The starting design was a 121-residue nanobody directed at a Gordonia protein of peptidase inhibitor family I36. All structures and binding outcomes described here were computed from models of the complex, not measured.

Target sequence: MKSTHTRLATAGASLALAAGALAVGTSSATAAPIAPSCDVGQYTVTSVVTAKSAATICQWGNGDLEYRGVARSTGNTLCIPVSGVYAQENGSGRYYYVAYNNGYKYSVFDGLGLSIVGPDGILISSEDAL

Starting nanobody: EVQLVESGGGLVQPGGSLRLSCAASGFTSRIEVMGWFRQAPGQEREFVAAINVRFDVKDYSDSAEGRFTISRDNAKNTVYLQMNSLKPEDTGVYFCARTYFFSRGTNADVWGQGTQVTVSS

Structure prediction before any mutation:
């Protein structure tokens, strides 16, 4: 585990694009999907944007993986190590990525969606990718 | 509350096949992962297979991989376990459960009553 990590996510939750852009004009405004950026020295493995959140799987040069998530409505962010990578086993050849924080399980299903499960095992959120 | 009812167990010869069903009722919107576990007499209950019912993402134990297939029919709130190439060591009570991926113990929070599978010559 070799990440020189910043525990502070840079996704400052500027959602002004949804509100501020509309102050000017007519509304062909589809809010752009906003996925967290990876840090300098990381590569993007995949991103998933859903109605309420987004997550990006970032990889350091040494192969270590990092989950970066954001709640779109609040701008709250999370940056934690990926604890596992698994085949989806549905014929797609894609993976899903699991990370834990304080007993919460965050899962990124490449091409499919996101889920969050609480410490008691109750599903909190499951959303399709946009 | 979620209720789970298994069916489809029985007696089969080695090399045979069975399909187990698990019908879920109640607050099924609270279910992400359904799984199958089994328990042979005198043994610990062990993980067999699990499925994310929304995304159709699956996980199998080593002993199930290649022989068993988990699937779902969300219109019926039902999960299936197709068991092929059955061996005597597959004998046991099979339980459906609301569970978690990587649940190598018996840490599921809702269990069915179980259905007996017997593989015997």

Numbering runs sequentially along each chain and follows no antibody scheme. The nanobody sat mainly against the target's strands. In its CDR2, F55 and V57 lay on a largely hydrophobic patch around target Y96, F109 and L112, while R54 paired with target D128. In CDR1, E32 hydrogen-bonded to target S115. CDR3 presented three aromatic residues: Y100 at the target's D120–G121 loop, F101 against target Y96, and F102 against target Y86 and Y96.

## Step 1: R54N and V57I

Binder R54 had a salt bridge to target D128 and a hydrogen bond to the backbone of S126, while binder V57 rested on target Q88, Y96 and F109. The double mutant scored below the starting design and was set aside. It could not be placed reliably on the target. Asparagine lacks arginine's reach and charge, which may have mattered, but the bulkier isoleucine could also have contributed.

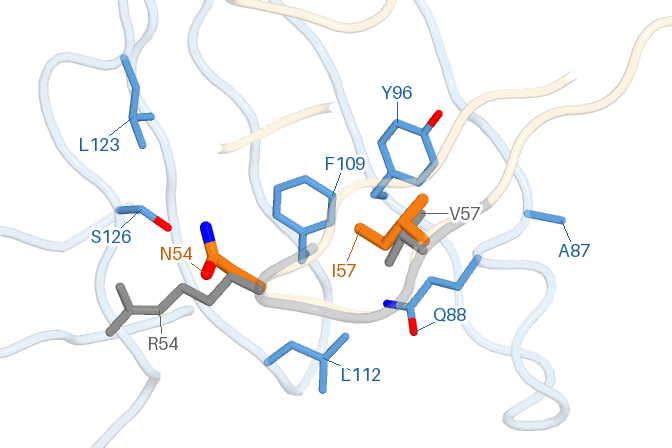
R54N and V57I overlaid on the starting pose near target Q88, Y96, F109 and S126, with old side chains gray, new ones orange and target residues blue. Here and below, any dashes link polar atoms that lie close in one sampled model; some don't hold up in repeat predictions, and the text doesn't count them.

## Step 2: F101M and F102E

Both of these binder phenylalanines leaned on target Y96, and F102 also met target Y86. Replacing them was predicted to stabilize the complex greatly, and this variant became the working design.

E102 kept the contact with target Y86 and added a salt bridge to K105 and a hydrogen bond to the target's own Y100. M101 only grazed target Y96. Elsewhere, binder R30 gained a backbone hydrogen bond with target L123. Glutamate probably suited a site where a lysine lies among tyrosines, although this step did not separate the two mutations.

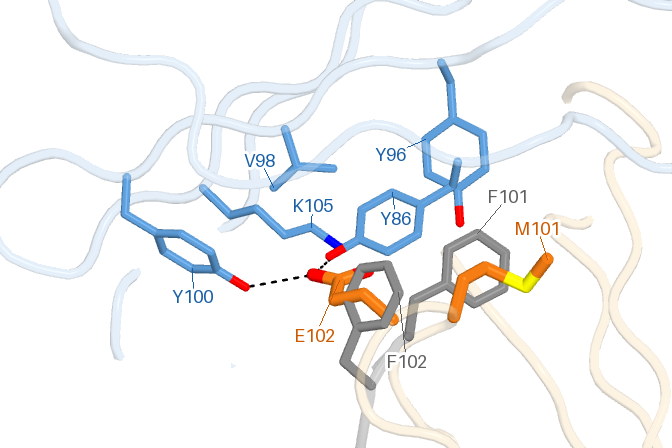
F101M and F102E with target Y86, Y96, V98, Y100 and K105.

## Step 3: N52F

Binder N52, in CDR2, made only marginal contact with target F109. The mutation was computed to be favorable and was carried forward. F52 lay against both Y96 and F109 of the target, suggesting that its ring covered aromatic surface that the small, polar asparagine had left open. That apparently outweighed the loss of the hydrogen bond from binder E102 to target Y100.

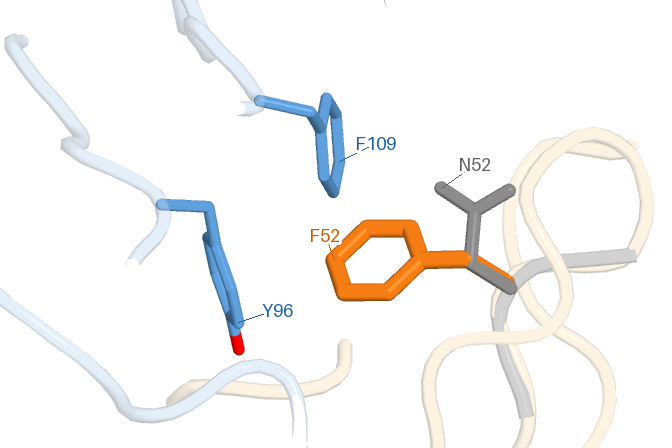
N52F beside target Y96 and F109.

## Step 4: M101F

This mutation restored the starting residue at binder position 101, where methionine brushed target Y96. It scored far below the working design, so methionine stayed. The ring made fuller contact with target Y96, and the contacts therefore did not explain the drop. In this sequence context, the flexible methionine may have been easier for CDR3 to accommodate.

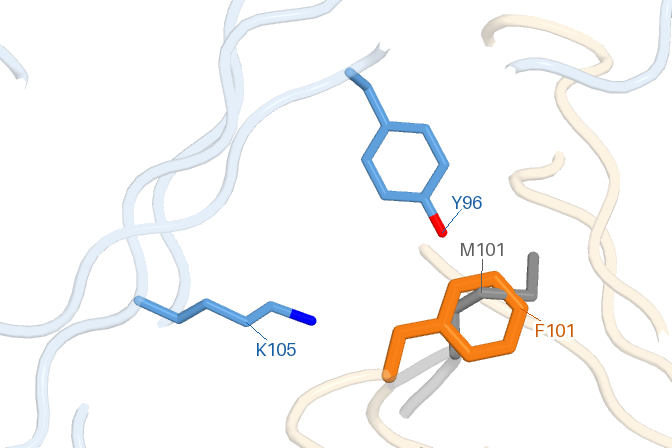
M101F with target Y96 and K105.

## Step 5: F55L and K58G

Binder F55 was nestled among target F109, L112, G113, L114 and E127, whereas binder K58 only skimmed target Q88 and E89. Together the mutations were expected to reduce affinity sharply, and neither was kept. The modelled pose was too uncertain to show new contacts. Leucine may have filled the hydrophobic site less completely, and glycine may have loosened CDR2.

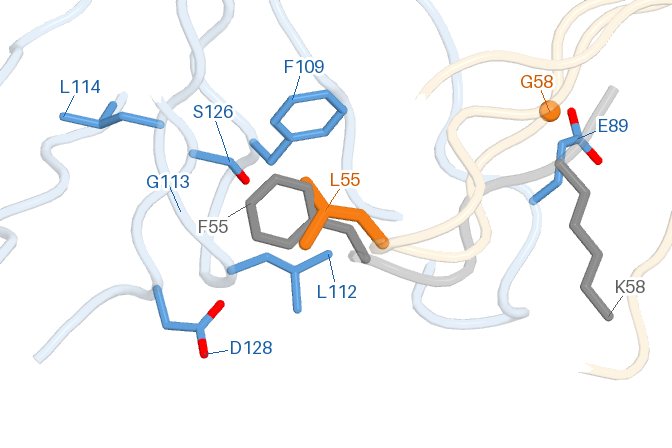
F55L and K58G with target E89, F109, L112, G113 and L114.

## Step 6: I31Y, F55L and E102F

One mutation fell in each binder CDR. I31 lightly touched target L123, F55 occupied the site by target F109 and L112, and E102 lay on target Y86 and V98 while pairing with K105. The variant was far inferior by the score and was dropped. No dependable pose emerged. Phenylalanine at 102 could not form a salt bridge and leucine at 55 offered less surface, both plausible costs, but no mutation could be singled out.

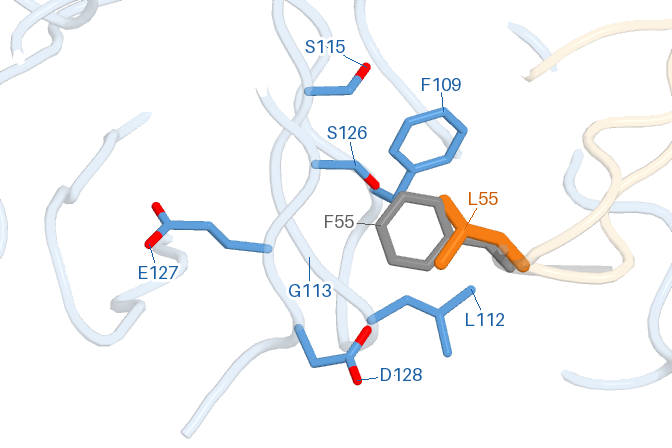
F55L among target F109, L112, G113 and E127.

## Step 7: E102D

This mutation kept the charge of binder E102 but removed one methylene from a side chain that reached target Y86, V98 and K105. It was computed to be unfavorable, and glutamate was retained. D102 lost the salt bridge and the packing, keeping only a faint contact with target Y100. New backbone hydrogen bonds from binder D56 and M101 did not compensate. The position seemed to need reach as well as negative charge.

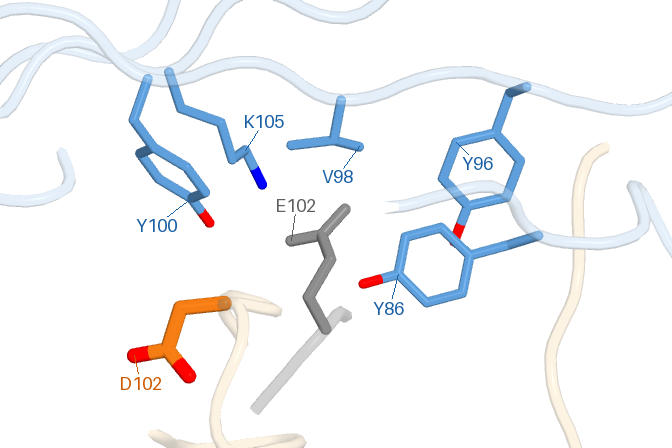
E102D with target Y86, V98, Y100 and K105.

## Step 8: D56G, Y100D and M101F

Binder Y100 rested against target K105 and G121, while binder D56 and M101 had glancing contacts with target N90 and Y96, respectively. The triple mutant scored above the working design and replaced it.

Neither G56 nor D100 made a persistent contact with the target. F101 settled on target Y96, and binder E102 gained packing and a hydrogen bond with that same tyrosine while leaving target V98. A salt bridge between binder E32 and target K105 was lost. Because M101F alone had been strongly unfavorable in step 4, one or both accompanying mutations probably offset its cost or made room for the ring, perhaps by removing the bulky neighbor at binder position 100.

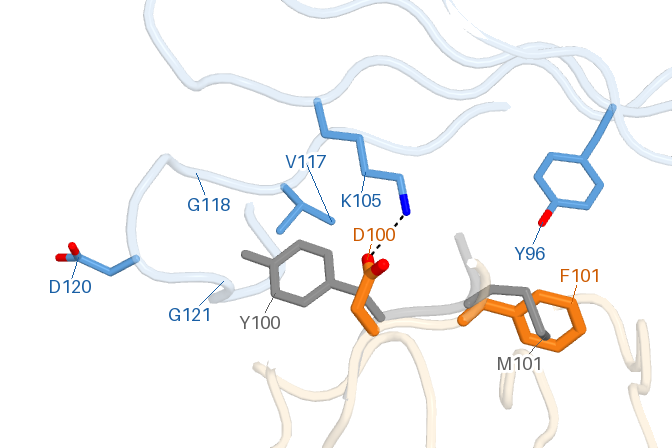
Y100D and M101F with target Y96, K105, D120 and G121.

## Step 9: F52L, F101S and E102Y

All three binder residues touched target Y96. F52 also met target F109, and E102 reached target Y86 and K105. The combination was predicted to destabilize the complex severely and was discarded. Its position on the target was unresolved. Removing two rings and a charge at once probably stripped away too much of the interface around target Y96.

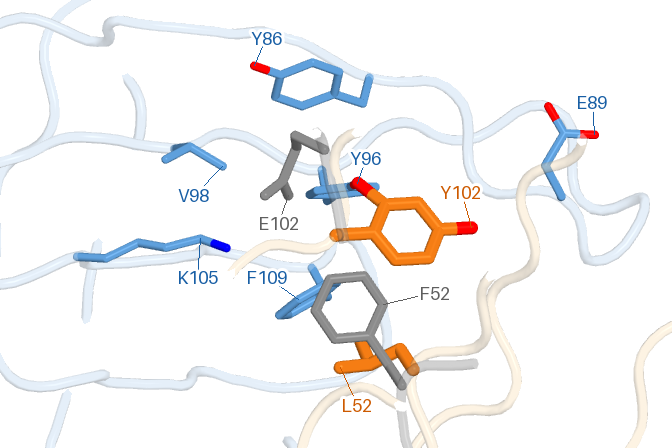
F52L and E102Y with target Y86, Y96, K105 and F109.

## Step 10: R30T, E32A and D100S

Binder R30 lay on target I122 and shared a backbone hydrogen bond with L123. Binder E32 hydrogen-bonded to target S115 and touched V117 and L123, while binder D100 had no lasting partner. A large loss of affinity was predicted, and the working design stood.

T30 preserved both of arginine's contacts, and S100 remained free of the target. A32 kept only target L123. The pose shifted, with target Y96 losing its contact with binder F52 and its hydrogen bond with binder E102. Truncating E32 was the likeliest cause, though it was not tested alone.

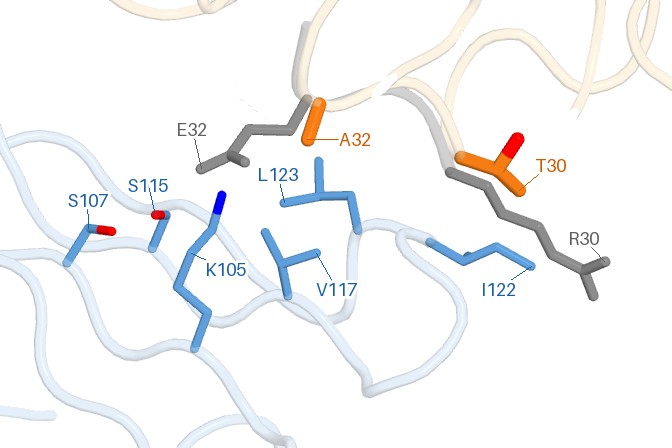
R30T and E32A with target S115, V117, I122 and L123.

## Step 11: I31F, F52N and F101Y

In the binder, I31 grazed target L123, F52 spanned target Y96 and F109, and F101 lay on target Y96. The variant scored far below the working design and was not kept. F31 and Y101 made much the same contacts as their predecessors, but N52 scarcely reached target F109, and binder E102 lost its hold on target Y96. Read alongside step 3, this suggested that losing the ring at 52 accounted for at least part of the decline.

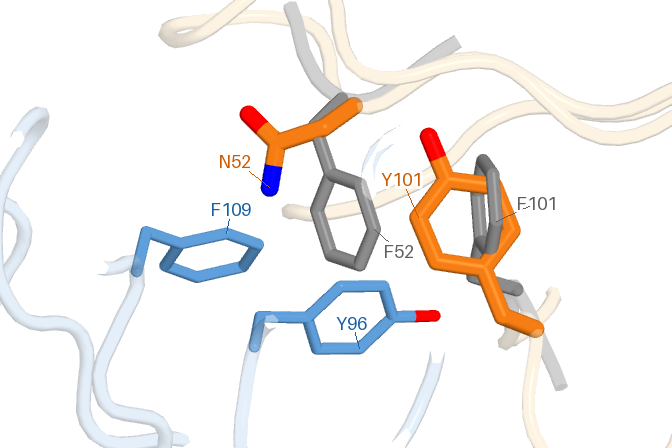
F52N and F101Y beside target Y96 and F109.

## Step 12: R54Y and R98L

Binder R54 ran along target S126 and E127, bonding to the backbone of S126 and pairing with D128. Binder R98 just reached target I122. Exchanging both arginines was computed to be highly unfavorable, so both stayed.

Y54 still touched target S126 and hydrogen-bonded to D128, but the salt bridge and the backbone bond were gone. L98 had no stable target contact. A neutral hydrogen bond was probably a poor substitute for the charge pair, although R98L may also have disturbed the base of CDR3.

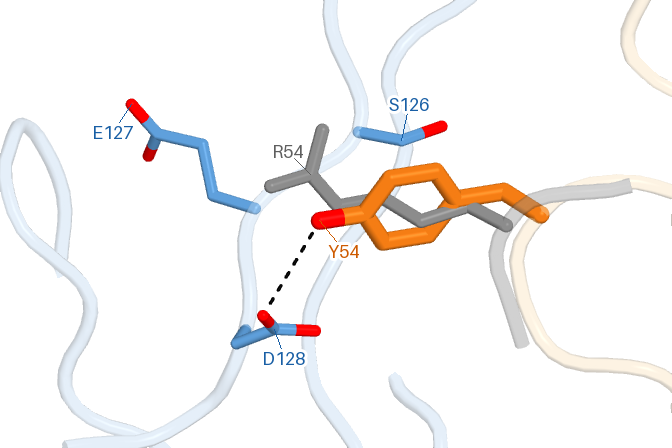
R54Y with target S126, E127 and D128.

## Step 13: I31F and E102Y

Binder I31 sat at the fringe of target L123, and binder E102 engaged target Y86, Y96 and K105. By the score, the double mutant was far inferior, and it was set aside. F31 added no contact. Y102 lay against target Y86 and K105 but had neither the salt bridge nor the hydrogen bond to Y96. Binder R30 also lost its backbone bond with target L123, so the penalty could have arisen in either loop.

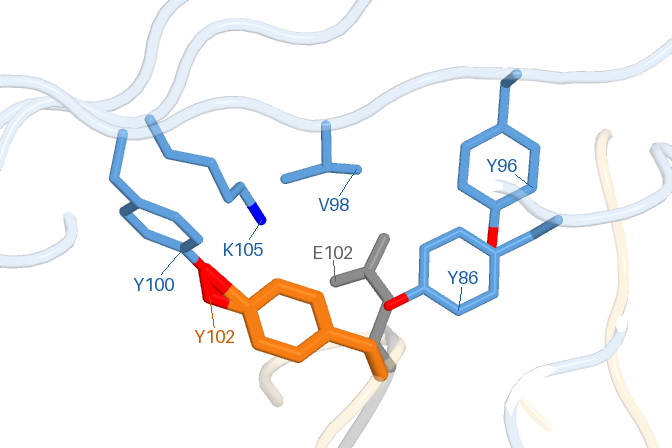
E102Y with target Y86, Y96, V98 and K105.

## Step 14: R30F and R98V

Both binder arginines met target I122, R30 closely and R98 only marginally, and the backbone of R30 bonded to target L123. The mutations were expected to reduce affinity substantially and were not adopted. F30 retained both contacts, while V98 made no regular contact with the target. These small changes did not account for so large a drop. Loss of two positive charges near an acidic target surface, or altered support for CDR3, might have been responsible.

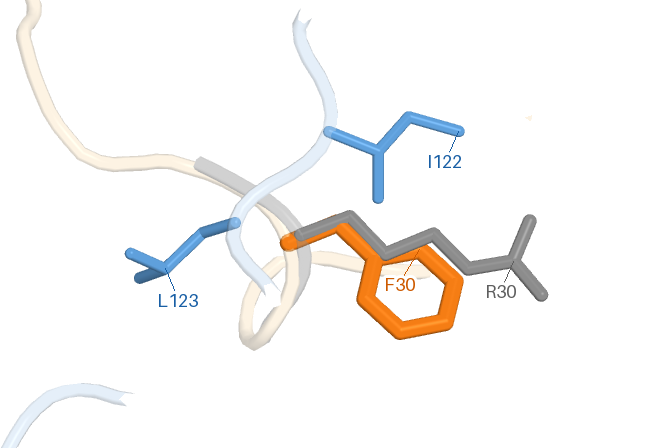
R30F beside target I122 and L123.

## Step 15: F52L, K58R and E102F

Binder F52 covered target Y96 and F109, binder K58 brushed target Q88, and binder E102 contacted target Y86, Y96 and K105. This set was predicted to destabilize the complex strongly, leaving the working design unchanged. The variant had no trustworthy pose. As in step 9, the ring at 52 and the acid at 102 were removed together, which seemed a likelier cause than the conservative change at 58.

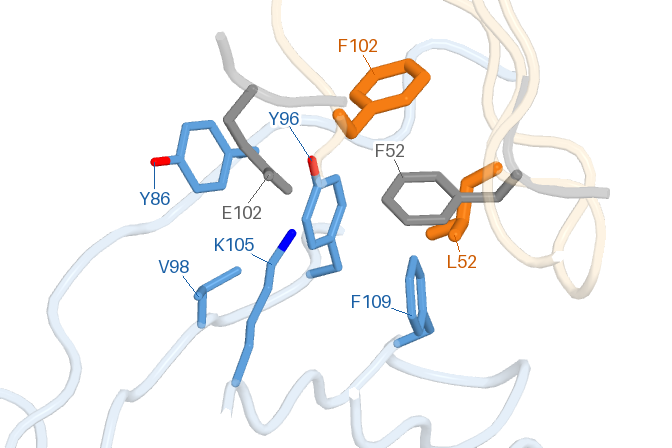
F52L and E102F overlaid on the earlier pose, with target Y86, Y96, K105 and F109.

## The final design and what the target favors

The best design overall came from step 8. It differed from the start by N52F, D56G, Y100D and F102E, with position 101 having returned to phenylalanine. It scored far above the starting design, and its interface was predicted with confidence.

Final nanobody: EVQLVESGGGLVQPGGSLRLSCAASGFTSRIEVMGWFRQAPGQEREFVAAIFVRFGVKDYSDSAEGRFTISRDNAKNTVYLQMNSLKPEDTGVYFCARTDFESRGTNADVWGQGTQVTVSS

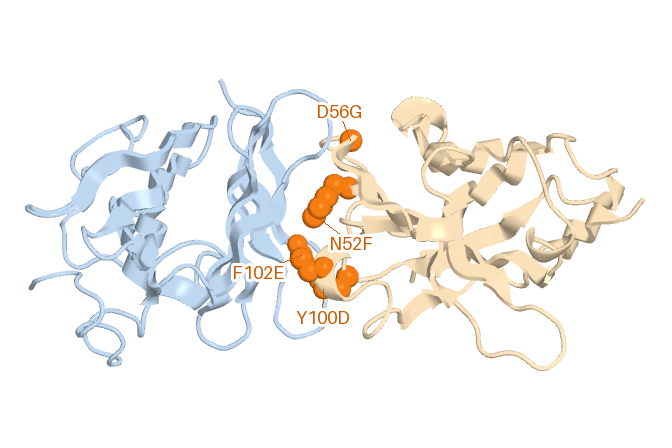
The final complex, with the target pale blue, the binder pale orange and the side chains that differ from the start shown as orange spheres.

The predictions favored a hydrophobic center, with binder F52 and V57 over target Y96 and F109, and binder F55 against target F109 and L112–L114. Around it they favored long, charged side chains with specific partners: binder E102 for target K105 and Y96, binder R54 for target D128 and the S126 backbone, and binder E32 for target S115. The backbone of binder residue 30 added a bond to target L123. Single mutations supported phenylalanine at 52 and glutamate at 102, whereas the other assignments rested on contacts and combined mutations.

Binder position 101 depended on context. Methionine was preferred while the binder carried D56 and Y100, and phenylalanine was accommodated alongside G56 and D100. The predictions argued against shortening the acid at 102 or making it aromatic, shrinking the rings at 52 and 55, truncating E32, and replacing the arginines at 30, 54 and 98 with neutral residues. Aromatic bulk was favored on the target's hydrophobic patch, while the site by target K105 called for an acid long enough to reach it.